# Mutating a minibinder against an archaeal UPF0147 protein

A lone tryptophan sits in the last helix of the target, a UPF0147 family protein from a Candidatus Diapherotrites archaeon, among acidic, polar and aliphatic neighbors.

Target sequence: MPTKKVKDITAVKTDIQAIAELMESVLEDHQVPRNIRGAVDEAKRTIQNAKESMELSKAIYLLDDVSNDINLPAHSRTDLWTIISELEALKEKLG

The starting minibinder had 92 residues, with two helices joined by a loop.

Starting sequence: DSDLDELEDGIKDAIKEIIKEFKENFLRFRKPFRPPLKRIHSPKLERKLRREFRKRLRGMRKAEERALDELEEELKELKRKKKKKKKKKKKK

Modelled complex:
Amino acid sequence: MPTKKVKDITAVKTDIQAIAELMESVLEDHQVPRNIRGAVDEAKRTIQNAKESMELSKAIYLLDDVSNDINLPAHSRTDLWTIISELEALKEKLG
Amino acid sequence: DSDLDELEDGIKDAIKEIIKEFKENFLRFRKPFRPPLKRIHSPKLERKLRREFRKRLRGMRKAEERALDELEEELKELKRKKKKKKKKKKKK
């Protein structure tokens, strides 16, 4: 079944805000190394300022890279993988 | 020296492969559940599916932790051995 396409990123701002809140949960976790929190923060800012799907792709790339870090606890990995999954679904809606 | 470095690299590679495998399984598992959970017309079935999803997610996290704990302990021991050998080489 084809997904509905959304032309304008403005239509999904509520979804972006929800994903940013998931990112905030990772940023609050002191078990997450500082460099990884930096990447998550950059990804959050990128989607909050997004004007098209390319910014979502950049955020996915940043998060995918750090989600493979062996120094992350398992719950943080699954949190990042959840965020990536949400961004992929949102990107698919935009087409 | 080079033998210990090679073993350390092997353990790190094993950890990375385990993480990659769990990541692939998680993303494959989550993707089908995401859209159906939004479209379920039965609240009772939706609640049951959400409980089963959360239960399986907890199991996946525990399995990952268990698999990594053994390798991470092995990596710790190896790094300690390497530091001990480096100190011996630097001391006359």

Structures and effects were all computed, and none was measured. The starting design had no reliable modelled pose. Each step mutated the current lead and was compared with it.

## Step 1: A14Q and L27F

With A14Q and L27F in helix 1, the binder was expected to bind much more tightly. A credible pose emerged, with F27 against the target's W81, I84 and S85, while Q14 made no steady contact. A broad ring suits a tryptophan and isoleucine patch, so F27 was the likelier cause, though it was not tested alone. Both mutations were carried forward.

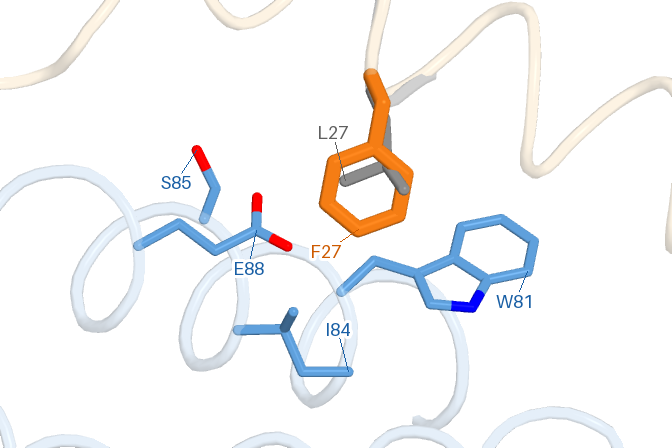
L27F near target W81, I84, S85 and E88, with the old side chain gray, the new one orange and target residues blue. Dashes in these pictures mark polar contacts in a single prediction; a bond that most other predictions lack is treated as absent in the text.

## Step 2: E72Y and K79Q

In the E72Y and K79Q variant, predicted recognition of the target was better. Neither helix 2 position had made steady contact. Y72 now hydrogen bonded to the backbone of target I70, plausibly helped by tyrosine's longer reach, while Q79 stayed unengaged. Binder R34 lost its packing on target A89. The pair joined the lead.

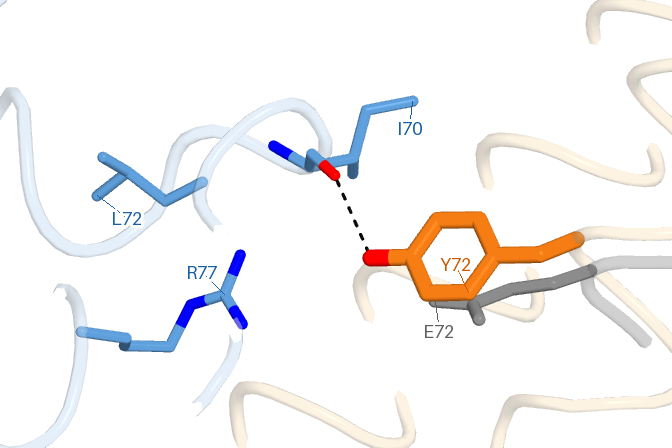
E72Y with target I70, L72 and R77.

## Step 3: F53H and E64D

F53H and E64D were evaluated together, and the computed call was strongly unfavorable. In helix 2, F53 had only grazed target T82, whereas E64 had packed on target A74 and formed a salt bridge with R77. Neither replacement held a contact, and binder L57 left target T78. Aspartate kept the charge but may have been too short to reach R77. The lead stayed unchanged.

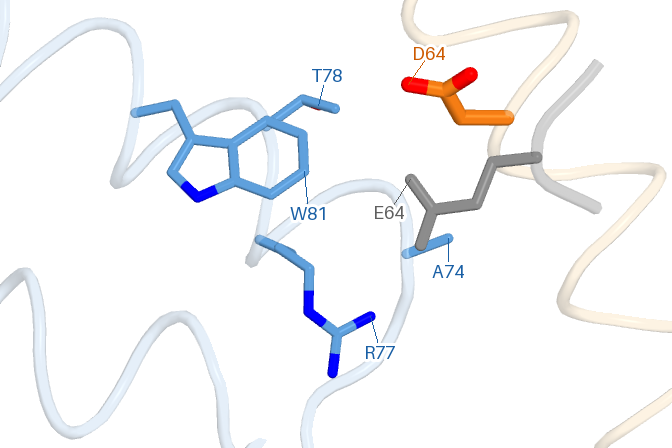
E64D with target A74, R77, T78 and W81.

## Step 4: I19D and K23E

Once the binder took on I19D and K23E, its predicted engagement was severely impaired, and no reliable pose remained. In helix 1, I19 had packed on target I70 and R77. K23 had formed a salt bridge with target D64, hydrogen bonded to N68 and rested on W81. Putting charge in a nonpolar contact and facing an acid with another acid could each explain the result. Both were discarded.

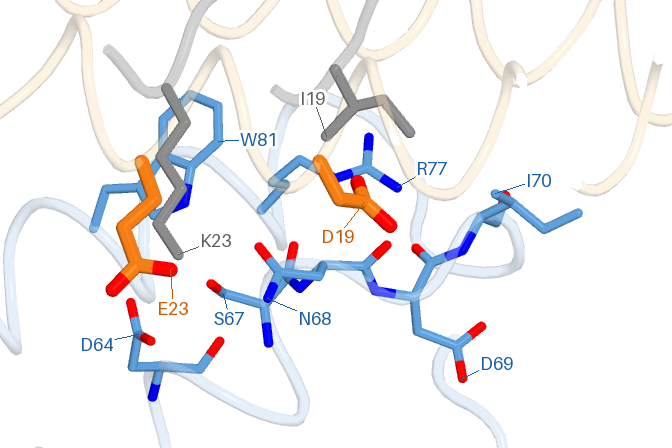
K23E and I19D laid onto the earlier pose, near target D64, N68, I70, R77 and W81.

## Step 5: K23F and R34N

With K23F and R34N, the binder was expected to bind far less tightly. The pose again became unreliable, and the pair was dropped. R34, in the loop, had only brushed target E92, so suspicion fell on K23F. Phenylalanine might pack on target W81, but cannot replace lysine's polar bonds to D64 and N68.

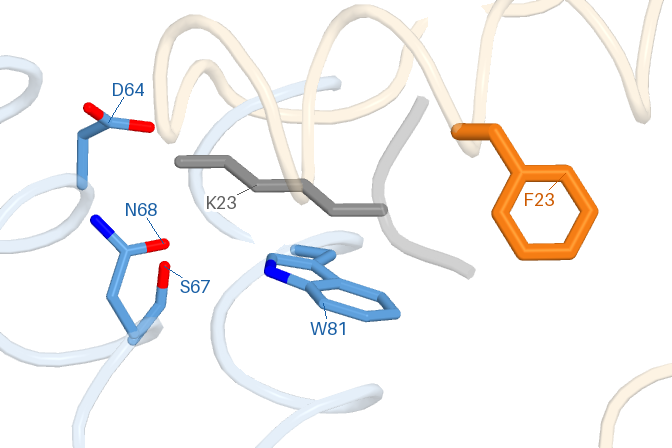
K23F laid onto the earlier pose, with target D64, S67, N68 and W81.

## Step 6: L57H and M60I

In the L57H and M60I variant, modelled recognition was poorer. Helix 2's L57 had packed on target T78, which H57 did not, and position 60 made no steady contact either way. Binder R30 gained a hydrogen bond to the backbone of target S85, but binder R61 lost its bonds to T78 and D79, perhaps the greater cost. Neither mutation was kept.

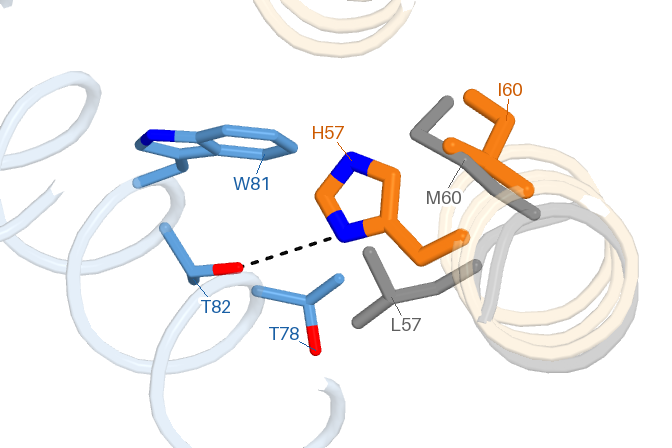
L57H and M60I with target T78, W81 and T82.

## Step 7: F53V

F53V was evaluated alone, and the computed call was about neutral, leaving the lead unchanged. Valine gave up the faint contact with target T82. The binder also lost L57's packing and R61's hydrogen bond at target T78, while its R34 picked up S85 and E88 and its R61 picked up A74. The ring seemed dispensable, pointing toward E64D in step 3, although histidine could behave differently from valine.

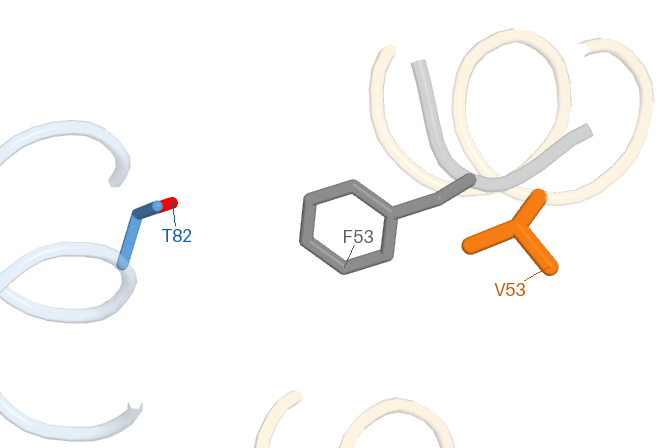
F53V with target T82.

## Step 8: I15M and L75F

Once the binder took on I15M and L75F, its engagement was likely impaired. I15 in helix 1 had packed on target I70, and L75 in helix 2 had grazed it. Neither replacement held on, and binder Y72 lost its backbone hydrogen bond there. The new shapes may have fitted poorly around I70 despite being hydrophobic. Both were set aside.

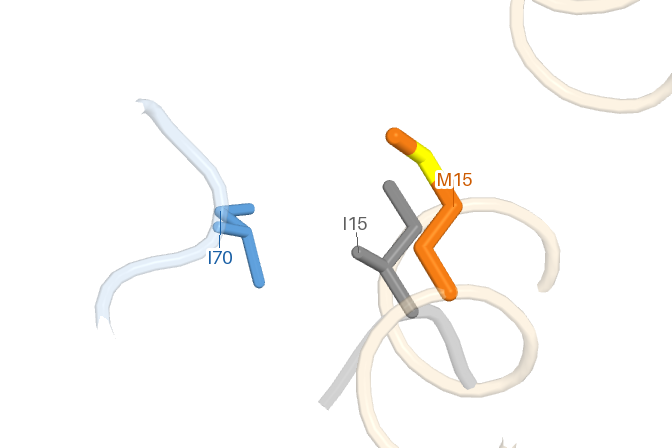
I15M with target I70.

## Step 9: R34F

With R34F, the binder was expected to bind much more tightly. The loop arginine had only skimmed target E92, whereas phenylalanine packed on S85 and E86. Binder L37 also settled against target E92 and K93, its backbone hydrogen bonding to E92, though binder L57 left T78. The ring probably seated the loop along the target helix, since even polar residues offer carbon surface to pack on. This became the current lead.

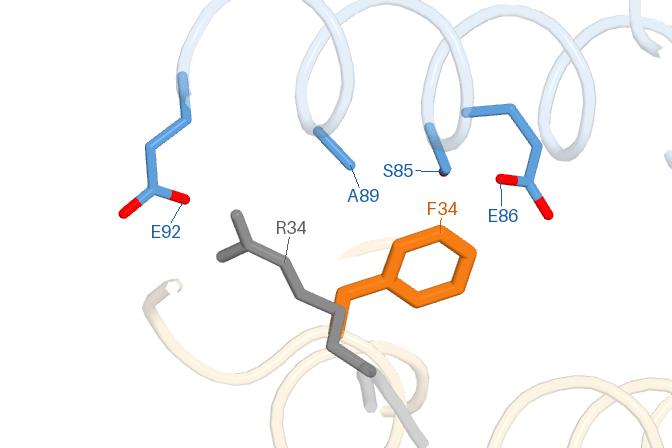
R34F with target S85, E86, A89 and E92.

## Step 10: F22H and F34R

In the F22H and F34R variant, predicted recognition was far poorer, and the lead stood. In helix 1, H22 packed on target W81, which F22 had scarcely reached. The restored R34 traded packing on target S85 and E86 for a salt bridge with E92, and binder L37 lost its hold on E92 and K93. Undoing step 9 plausibly explained much of the loss.

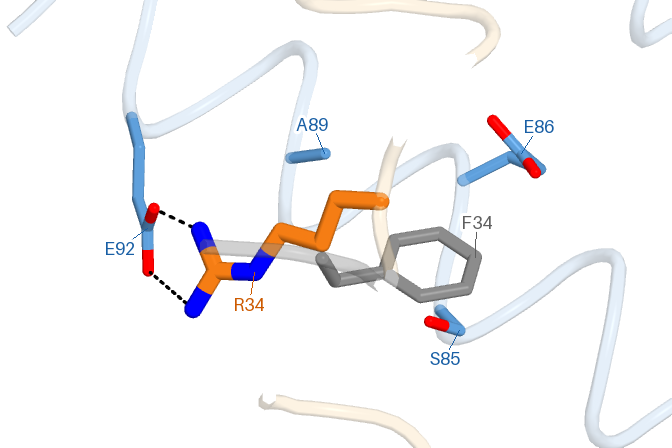
F34R with target S85, E86, A89 and E92.

## Step 11: F22H and R61M

F22H and R61M were evaluated together, and the computed call was strongly unfavorable. H22 again packed on target W81. In helix 2, M61 kept arginine's packing on target H75 but could supply neither its hydrogen bond to T78 nor its salt bridge with D79. Binder L57 regained T78, while binder L37 left E92 and binder E64 left A74. The pair was dropped, with the blame unresolved.

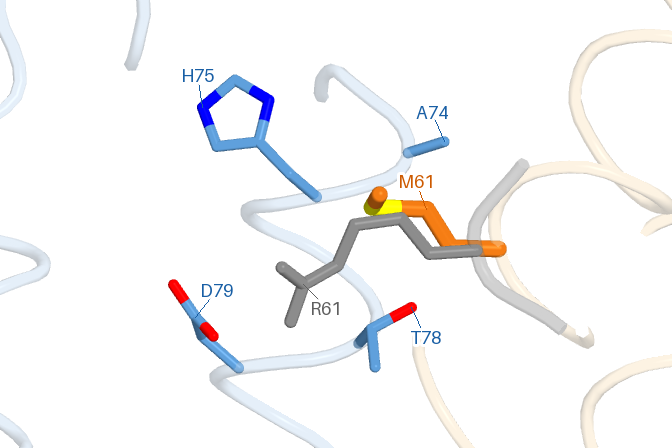
R61M with target A74, H75, T78 and D79.

## Step 12: E65A and K83R

Once the binder took on E65A and K83R in helix 2, its predicted engagement was roughly preserved. E65 had packed on target A74, which the shorter alanine hardly reached, suggesting that this contact mattered little. Position 83 made no steady contact before or after, and binder I40 gained packing on target T3. The lead did not change.

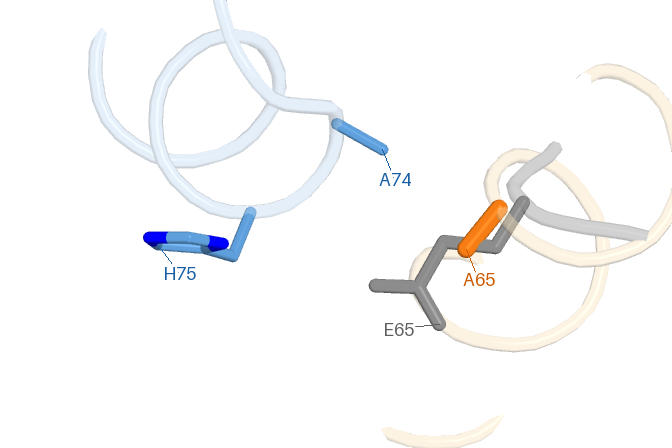
E65A with target A74 and H75.

## Step 13: R50K

With R50K, the binder was expected to bind far less tightly. R50 in helix 2 had packed on target E86 and formed a salt bridge with it. Lysine did neither, and binder L37 came off target E92 and K93. The charge was unchanged, so arginine's reach and flat guanidinium group probably mattered. R50 stayed.

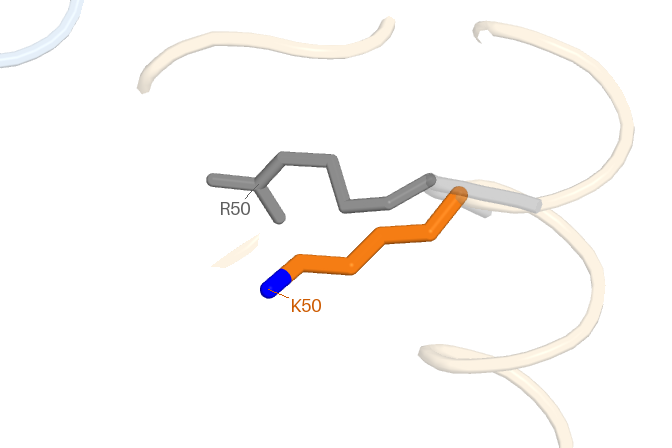
R50K, with the old binder laid onto the new pose and no target residue close enough to draw.

## Step 14: R61M and E65A

In the R61M and E65A variant, modelled recognition was far poorer. M61 again kept only the packing on target H75, A65 hardly reached A74, and binder L37 left E92. Because E65A had been tolerated in step 12, the loss of R61's polar bonds to target T78 and D79 was the likely cause. Neither mutation was kept.

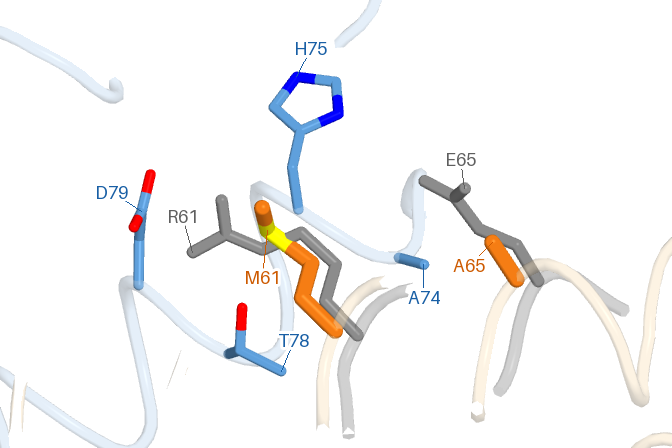
R61M and E65A with target A74, H75, T78 and D79.

## Step 15: H41G

H41G was evaluated, and the computed call was unfavorable. This loop position had no steady target contact with either residue, so direct contacts did not explain the result. Glycine may have loosened the loop, since binder L37 left target E92 and binder R30 stopped packing on S85. H41 stayed.

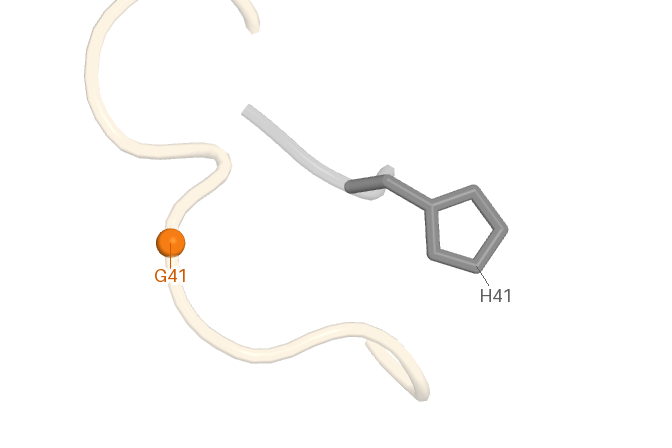
H41G, with the old binder laid onto the new pose and no target residue close enough to draw.

## Step 16: F34R and E65A

Once the binder took on F34R and E65A, its predicted engagement was severely impaired. R34 left target S85 and E86 to form salt bridges with E88 and E92, and A65 only grazed A74. Binder R30 gained a salt bridge with E86, and binder L57 regained T78. Binder L37 again lost E92 and K93, suggesting that added ion pairs could not replace a seated loop. Both mutations were discarded.

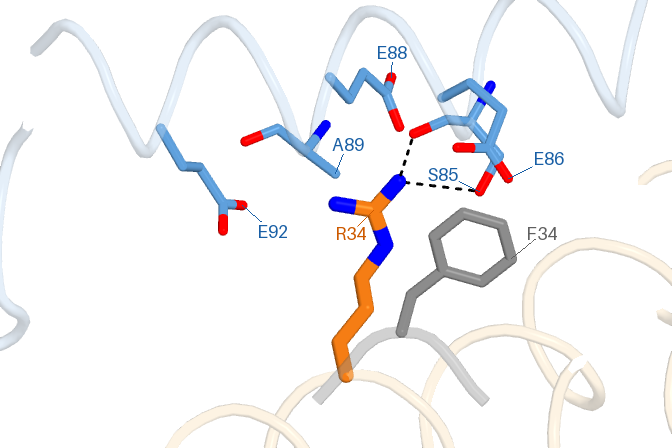
F34R with target S85, E86, E88, A89 and E92.

## The resulting design

The best design came from step 9 and carried A14Q, L27F, R34F, E72Y and K79Q. It had a confidently modelled interface and was predicted to bind far better than the start.

Final sequence: DSDLDELEDGIKDQIKEIIKEFKENFFRFRKPFFPPLKRIHSPKLERKLRREFRKRLRGMRKAEERALDELYEELKELQRKKKKKKKKKKKK

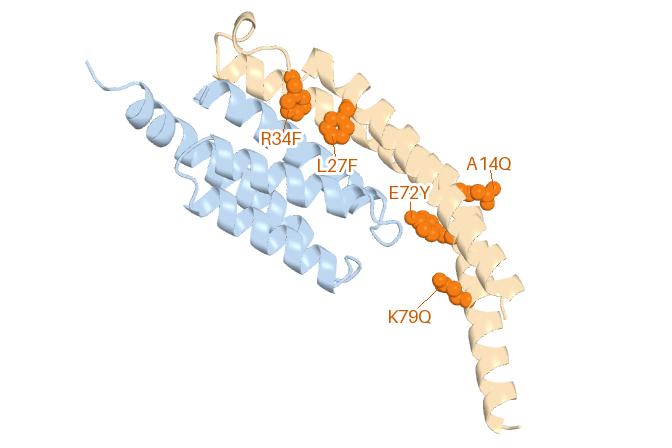
The final complex, with the target pale blue, the binder pale orange and side chains differing from the start as orange spheres.

## What this target wants

The predictions favored aromatic packing along the target's last helix, with binder F26 and F27 on W81 and F34 on S85 and E86. The clearest single gain came from F34, which appeared to seat binder L37 against target E92 and K93.

They also favored long, well-matched charged side chains: binder R50 for target E86, R61 for T78 and D79, K23 for D64 and N68, and E64 for R77. Only R50 was tested alone. Around target I70, they favored binder I15 and I19 for packing and Y72 for a backbone hydrogen bond. Binder positions 53 and 65 tolerated smaller side chains.

The predictions argued against arginine at binder position 34, glycine at 41, and removing or reversing the charges at 23 and 61. Swaps that kept the charge also deserved caution, as R50K showed and E64D suggested.